The starting design is a nanobody facing a TfoX N-terminal domain-containing protein from Opitutaceae.

Target sequence: MKTPKPTNRHLWLLDPLADEPTLIVRSMFVGQAVYLDGRMVLYLADRAEPWRGVCVPMERDQHPALIAELPALAPHPELPKWLYLPESADTFERDAEWLVSRIQARDSRIGITPTPKKPKRHNPLEQNAGL

Starting nanobody: QVQLQESGGGLVQPGGSLRLSCAASGDISNALGVGWYRQAPGHQRELVAVKFLGGFIFYTESVKGRFTISRDNARKMVYLQMNSLKPEDTAVYYCNAGWLYDSDDYFDFDDYWGQGTQVTVSS

Co-folded model of the target and the binder:
């Protein structure tokens, strides 16, 4: 029986996606990378600024359109190709829920398709596979 | 692709210091982040420290002020300086490095792990 991982404080945002058969959540450094239909659509981080909130992977040319709908979004200070909604934003919960609703609807502005042929790597530790 | 190998673990008394090293077999200068994790018996692996390419450094709360992560891209090395060691720091320590594998237009994480080095803090 493995010991449970610490809970990311933003994982509740994924509840509307819980029944999506292509939903994949992977640990990545200080947060959780979320994939839907093989596209990386969110990165949820709960540490310290600028890794405390919701990151939105997307193409740079889509930034203006999405920011126009959610003005609290801005390029992430460490990864400016991603938009960032900090937890400290006054409207954080509503804006984050709006983003998830767009993802559920397959809004084409959100998400990045990963490289198709990733190298295999060894996982040397306790498995992250399944529950 | 990249292989990581940790060294510098050992037995040390409380209050002591160790410096862990991680040698990479390839170029790590463009890794998104380099980090150290640890796993104590009966516990899940936990992130200890990560240094991102842009300069942000995270430390887990229990090691702040005592541990320092650094990287030497020219030598393909990642370090963890561990000072004021406590018995609760006893664990196997793993080096990790993660990459973006595409153009500058998207982010996907792929990572590599070392085999681990044992750190034991005991009087």
């Amino acid at each position: 029986m493995k010991t449970p991982k610490p809970t990311n404080r933003h994982l509740w945002l994924l509840d509307p996606l819980a029944d999506e058969p292509t939903l994949i959540v992977r640990s990545m450094f200080v947060g959780q990378a979320v994939y839907l239909d093989g596209r990386m659509v969110l990165y949820l981080a709960d540490r310290a600024e600028p890794w405390r909130g919701v990151c939105v992977p997307m193409e740079r040319d889509q930034h203006p359109a999405l920011i126009a709908e959610l003005p609290a979004l801005a390029p992430h200070p460490e990864l400016p190709k991603w938009l960032y909604l900090p937890e400290s934003a006054d409207t954080f919960e509503r804006d984050a829920e709006w983003l998830v609703s767009r993802i559920q609807a397959r809004d084409s502005r959100i998400g990045i398709t990963p490289t198709p042929k990733k190298p295999k790597r060894h996982n040397p530790l306790e498995q992250n596979a399944g529950l | 692709q990249v292989q990581l190998q940790e060294s510098g673990g050992g037995l040390v008394q409380p209050g002591g210091s160790l410096r862990l090293s991680c040698a990479a077999s390839g170029d790590i200068s463009n890794a998104l982040g380099v980090g150290w994790y640890r796993q104590a018996p009966g516990h899940q692996r936990e992130l200890v420290a990560v240094k991102f390419l842009g300069g942000f450094i995270f430390y887990t709360e229990s090691v702040k002020g005592r541990f320092t992560i650094s990287r030497d891209n020219a030598r393909k090395m990642v370090y963890l300086q561990m000072n004021s060691l406590k018995p609760e720091d006893t664990a196997v320590y793993y080096c990790n490095a993660g990459w973006l594998y595409d153009s500058d237009d998207y982010f996907d994480f792929d990572d590599y792990w070392g085999q681990g080095t044992q750190v034991t803090v005991s009087s």

Residues are numbered sequentially along each chain, not by an antibody scheme. All structures and changes in binding here are computed, not measured.

The nanobody surrounds the target's Phe29 with Leu47 from its framework, Val50 and Phe52 from CDR2, and Phe109 from CDR3. CDR2 also covers the target's Val30, Arg47 and Trp51, while CDR3 reaches Met28, Met40, Trp82 and Thr115. Each mutant changes the nanobody and is compared with the parent sequence, the highest-ranking design up to that point.

What happens with G33L and D102L?

Prediction: The mutant ranks lower and has no reliable binding pose. Gly33 in CDR1 only grazes the target's Phe29, and Asp102 in CDR3 has no lasting contact. Leucine may need more room than glycine leaves.

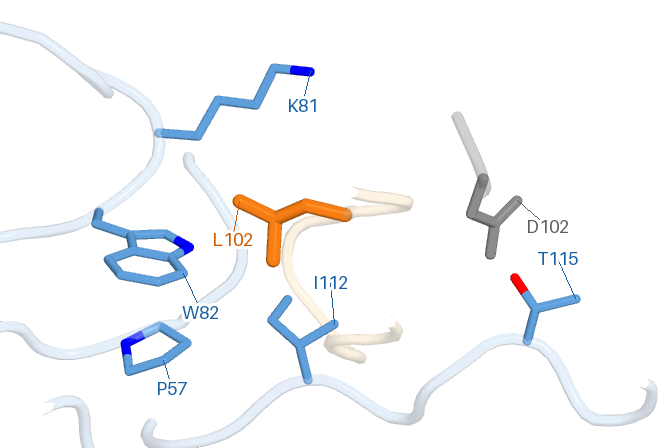
D102L overlaid on the parent's pose near target Lys81 and Trp82, with the old side chain gray, the new one orange and target residues blue. Each close-up shows one of several predicted models, with close polar atoms joined by dashes; only those that persist from model to model count as bonds in the text.

How do G33F and Y106M fare?

Prediction: Computed binding goes down, again without a dependable pose. Besides enlarging position 33, this removes CDR3's Tyr106 ring from the target's Pro114 and Thr115. Either mutation could be responsible.

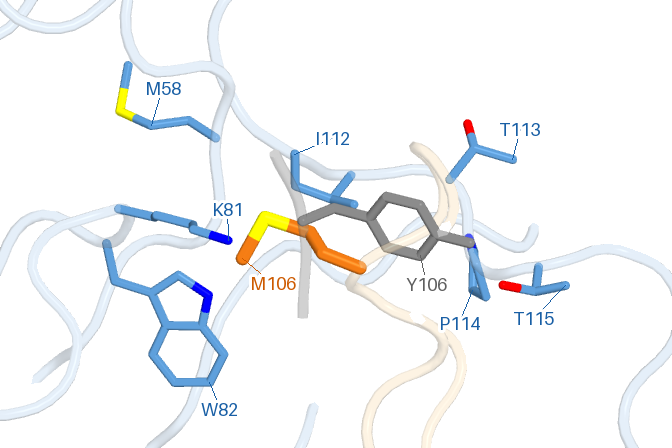
Y106M overlaid on the parent's pose, near target Pro114 and Thr115.

What about F52M and F58Y, both in CDR2?

Prediction: Predicted affinity is much higher, and this becomes the parent sequence. Met52 keeps phenylalanine's contacts with the target's Phe29, Val30 and Trp51. Tyr58 stays against target Arg47 but leaves Val30, which the nanobody's Phe56 picks up as the binder repositions. Flexible methionine may fit this hydrophobic patch more easily than a rigid ring, though the two mutations share the credit.

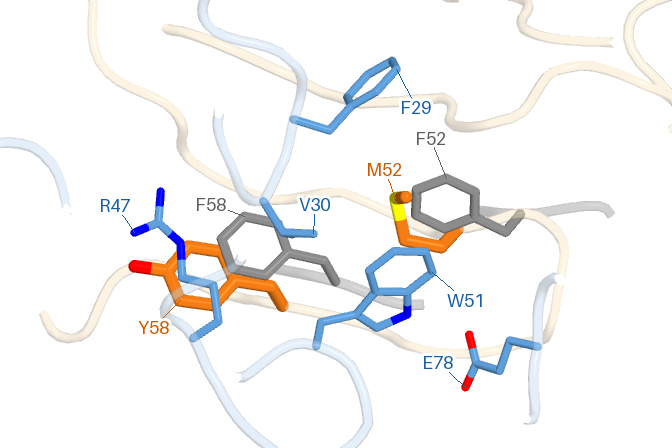
F52M and F58Y with target Phe29, Val30, Arg47 and Trp51.

What do L32F and F56Y do?

Prediction: The pair is predicted to be advantageous and is carried forward. In CDR1, Leu32 was only brushing the target; in the adjusted pose, Phe32 nestles among its aromatic Phe29, Tyr43, Trp51 and Trp82. Tyr56 stays on target Val30, Ala48 and Trp51 and adds a hydrogen bond to the Ala48 backbone, which phenylalanine's side chain cannot make.

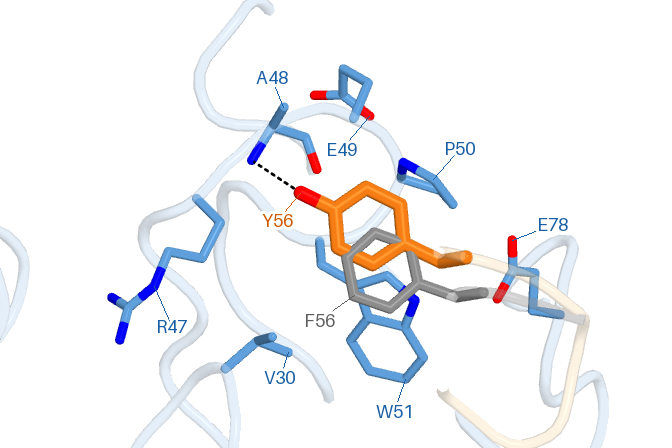
F56Y beside target Val30, Ala48 and Trp51.

Next, what comes of V50F and S103A?

Prediction: The mutant ranks far lower, with no trustworthy pose. Ser103 in CDR3 has no steady partner, but Val50 sits directly against the target's Phe29, where a ring may be too bulky.

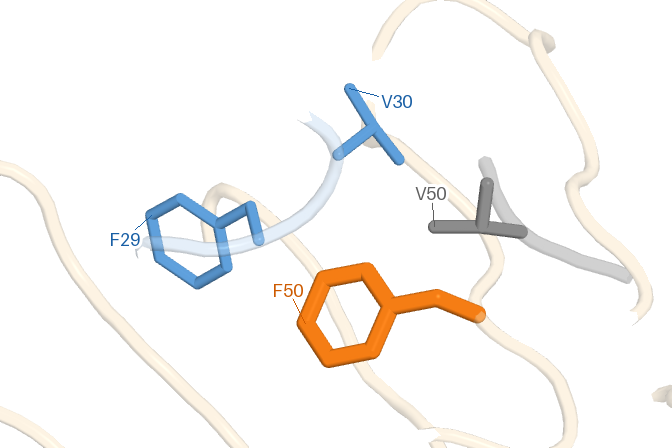
V50F next to target Phe29 and Val30.

How does the design respond to Y58L and G98N?

Prediction: Computed binding drops sharply. Leu58 touches the target's Val30 and Arg47 as tyrosine did, and CDR3's Asn98 presses on Phe29, which glycine only skimmed. The contacts don't explain the loss, though a polar amide may sit poorly against that ring.

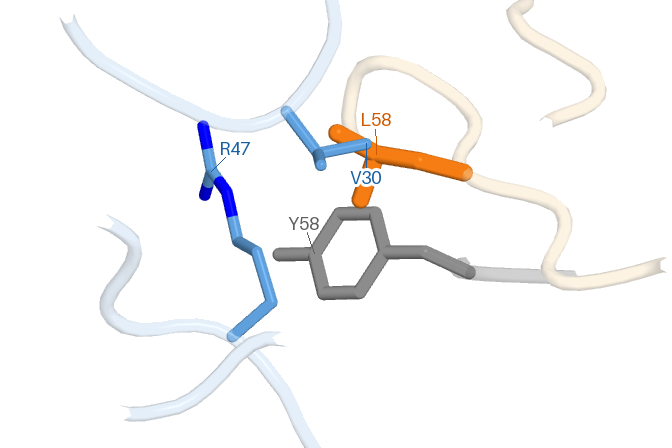
Y58L with target Val30 and Arg47.

What is the effect of F32L and Y101H?

Prediction: Predicted affinity is lower. Leu32 touches the target's Met28 and Phe29 but gives up Tyr43, Trp51 and Trp82. Position 101 in CDR3 has no stable contact either way, so the lost aromatic packing is the likelier cause.

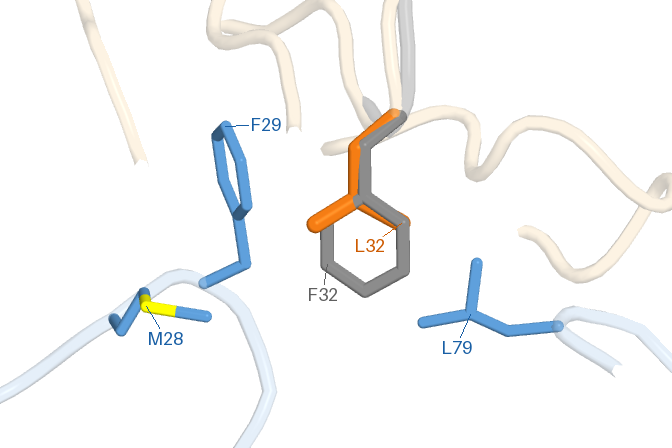
F32L near target Met28, Phe29 and Leu79, with the parent overlaid on the new pose.

Where do G54Y and F107S land?

Prediction: They are predicted to be very damaging. In CDR2, Tyr54 leans on the target's Glu78 and Leu79, where glycine made only faint contact, while position 107 touches the target lightly both before and after. The contacts give no clear reason, but glycine may help the CDR2 loop turn.

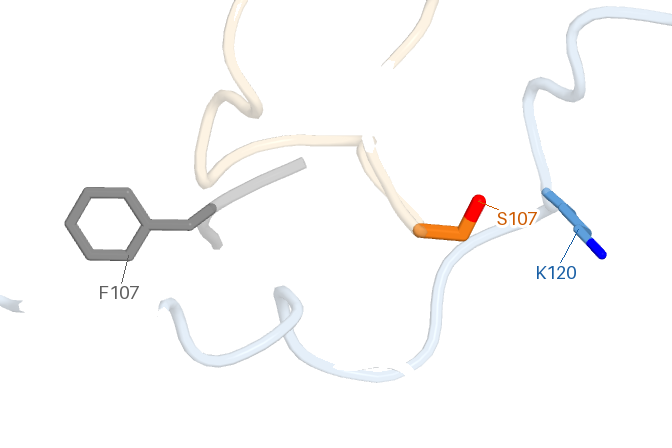
F107S near target Lys120, with the parent overlaid on the new pose.

What follows from D105G and D110A in CDR3?

Prediction: The mutant ranks higher and takes over as the parent sequence. The binder shifts, but neither position holds a steady contact before or after. Shedding negative charge or freeing the loop might help; the contacts cannot say.

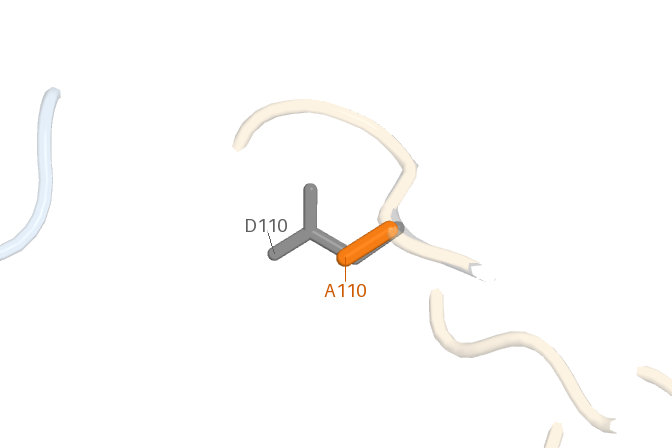
D110A with the parent overlaid on the new pose and no target residue close enough to draw.

And V34I with G54D?

Prediction: Computed binding falls steeply. Ile34 in CDR1 skims the target's Phe29 just as valine did. Asp54, however, puts a negative charge beside the target's Glu78, and the backbone hydrogen bond from the nanobody's Tyr56 to Glu78 disappears. Repulsion probably contributes, though tyrosine's poor showing suggests that losing glycine matters too.

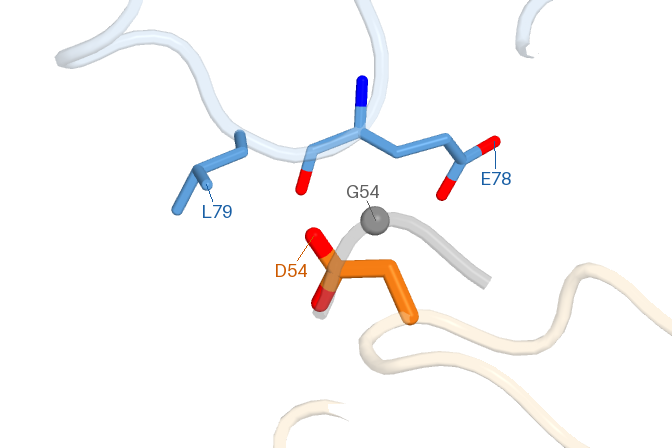
G54D beside target Glu78 and Leu79.

What does G33L give alongside Y106R?

Prediction: Predicted affinity is far lower, and no convincing pose emerges. Tyr106 lay against the target's Ile112, with a backbone hydrogen bond to Thr115. Arginine trades its ring for a charge, while leucine may again crowd position 33.

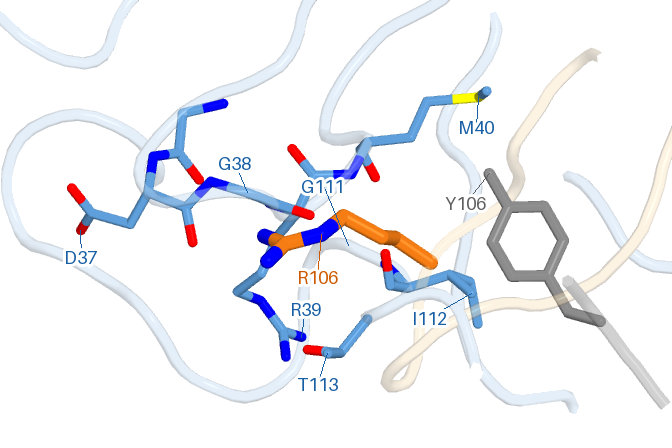
Y106R overlaid on the parent's pose, near target Arg39, Met40 and Ile112.

How about G33N and L100I?

Prediction: This mutant ranks much lower and cannot be placed with confidence. Isoleucine's branching could disturb the contact between CDR3's Leu100 and the target's Trp82, but replacing Gly33 is the recurring suspect.

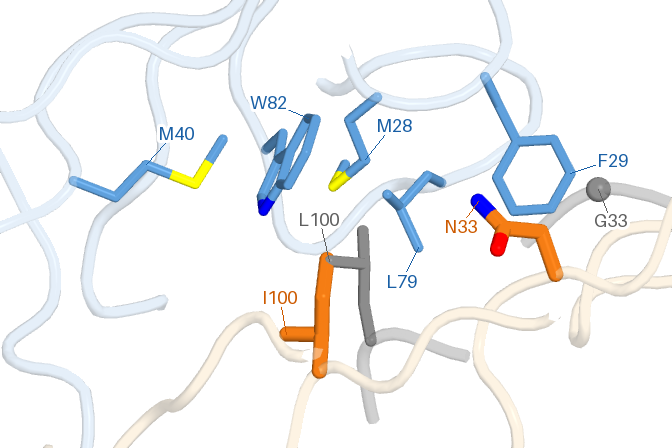
L100I and G33N among target Met28, Phe29 and Trp82.

What changes with D104S and D108E in CDR3?

Prediction: Computed binding goes up, and both mutations are kept. Ser104 lightly touches the target's Glu59, where an acid would be less welcome, while Glu108 loses aspartate's salt bridge to target Arg26. As the binder resettles, its Asp102 forms a salt bridge with target Lys81, Tyr106 meets Arg39 and Phe107 meets Pro57. These indirect gains may outweigh the loss.

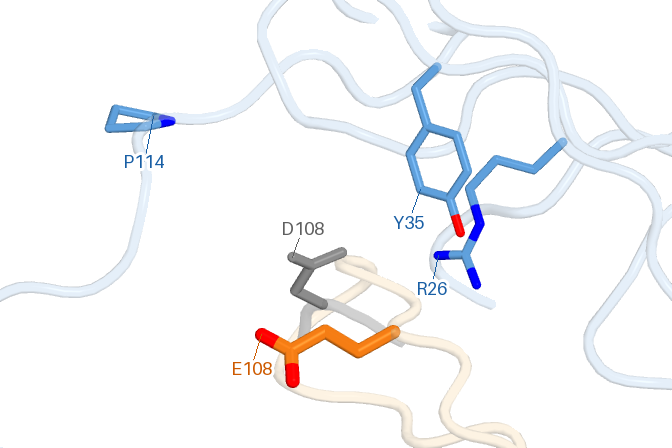
D108E near target Arg26, Tyr35 and Pro114.

What do M52R and F107L bring?

Prediction: The pair is predicted to be severely damaging, leaving no credible pose. Arginine brings charge to the hydrophobic patch of target Phe29, Val30 and Trp51. Leucine replaces a ring that now sits among target Met40, Pro57, Met58, Lys81 and Trp82. Either could be costly.

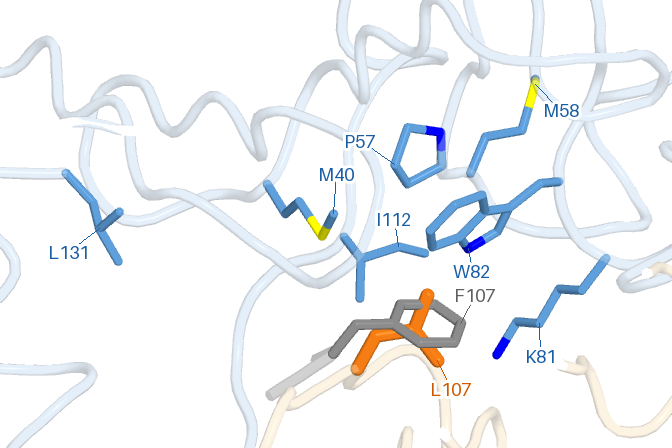
F107L among target Met40, Pro57, Met58 and Trp82.

How do M52F and Y106R compare with the parent sequence?

Prediction: They rank far lower. Phe52 keeps methionine's partners, but the binder moves: its Phe32 loses target Tyr43, and its Tyr56 loses Val30 and Arg47. Arg106 leaves the target's like-charged Arg39 and barely reaches Thr115. New CDR2 backbone hydrogen bonds to target Glu78 apparently don't compensate.

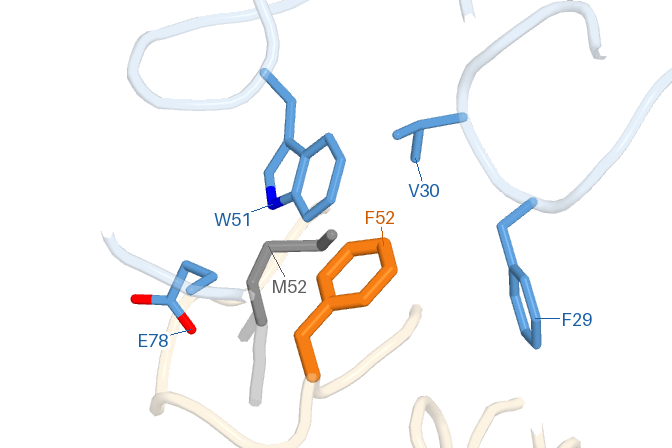
M52F with target Phe29, Val30 and Trp51.

What results from Y56W and Y106T?

Prediction: Predicted affinity is lower. Trp56 gains the target's Pro50 and Glu78 but loses Val30, Arg47 and the hydrogen bond to Ala48. The smaller Thr106 loses tyrosine's hold on target Arg39 and Thr115.

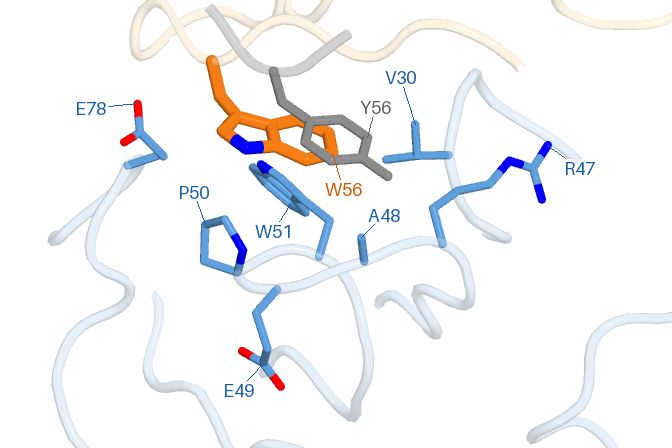
Y56W beside target Ala48, Pro50, Trp51 and Glu78.

What happens with G33S and Y56L?

Prediction: Computed binding goes down heavily, and the pose is uncertain. Leu56 has neither tyrosine's ring to lay against the target's Trp51 nor its hydroxyl for Ala48. Even serine may be too much at position 33, although Gly33 is never mutated alone.

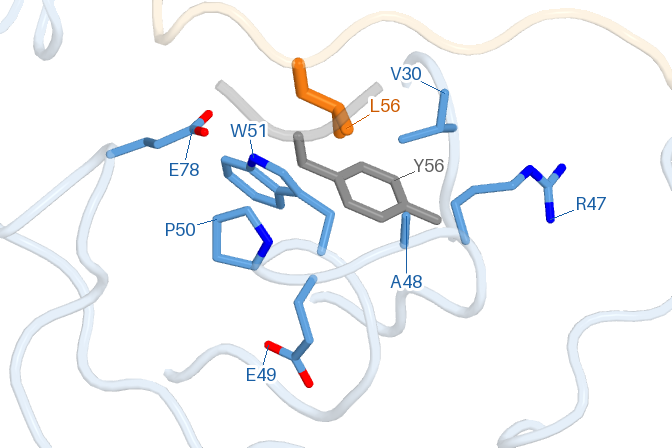
Y56L near target Val30, Ala48 and Trp51.

What is the outcome of N30G and M52F?

Prediction: The mutant ranks much lower. In CDR1, Gly30 loses asparagine's backbone hydrogen bond to the target's Asn128. Phe52 again keeps its partners while the nanobody's Phe32 slips off target Tyr43 and its Tyr56 off Val30 and Arg47. That repeat suggests the rigid ring displaces its neighbors.

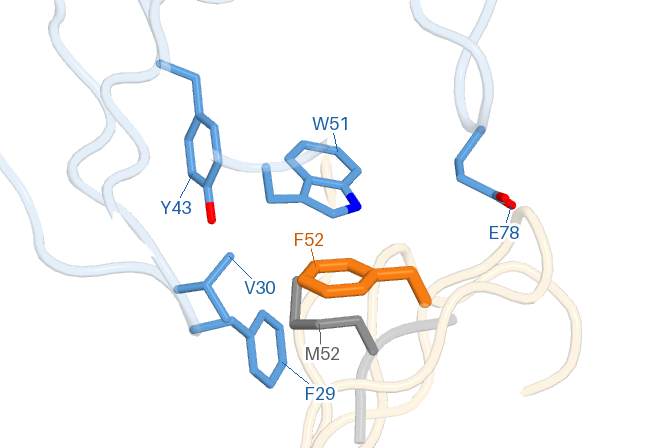
M52F near target Phe29, Val30, Tyr43 and Trp51.

The best design carries L32F, F52M, F56Y, F58Y, D104S, D105G, D108E and D110A. It ranks far above the start, with a confidently predicted interface.

Final nanobody: QVQLQESGGGLVQPGGSLRLSCAASGDISNAFGVGWYRQAPGHQRELVAVKMLGGYIYYTESVKGRFTISRDNARKMVYLQMNSLKPEDTAVYYCNAGWLYDSSGYFEFADYWGQGTQVTVSS

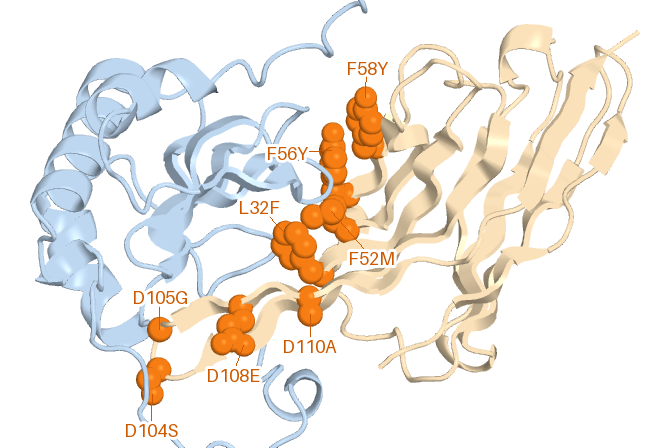
The final complex, with the target pale blue, the nanobody pale orange and the side chains that differ from the start as orange spheres.

So what does this target want? The predictions favor a close, largely hydrophobic fit around its Phe29, supplied by the nanobody's Phe32, Tyr37, Leu47, Val50, Met52 and Phe109. They favor an aromatic ring at 32 to reach the target's Tyr43, Trp51 and Trp82, flexible methionine at 52, tyrosine at 56 to hydrogen-bond to Ala48, and tyrosine at 58 against Arg47. In CDR3, they favor rings at 106 and 107 for the target's Arg39, Thr115, Met40 and Trp82, and fewer acidic residues, while keeping Asp102 opposite Lys81.

Because the mutations come in pairs, blame is inferred, but the predictions argue against replacing Gly33 or Gly54, adding bulk at 50, putting charge or a rigid ring at 52, and placing an acid beside the target's Glu78.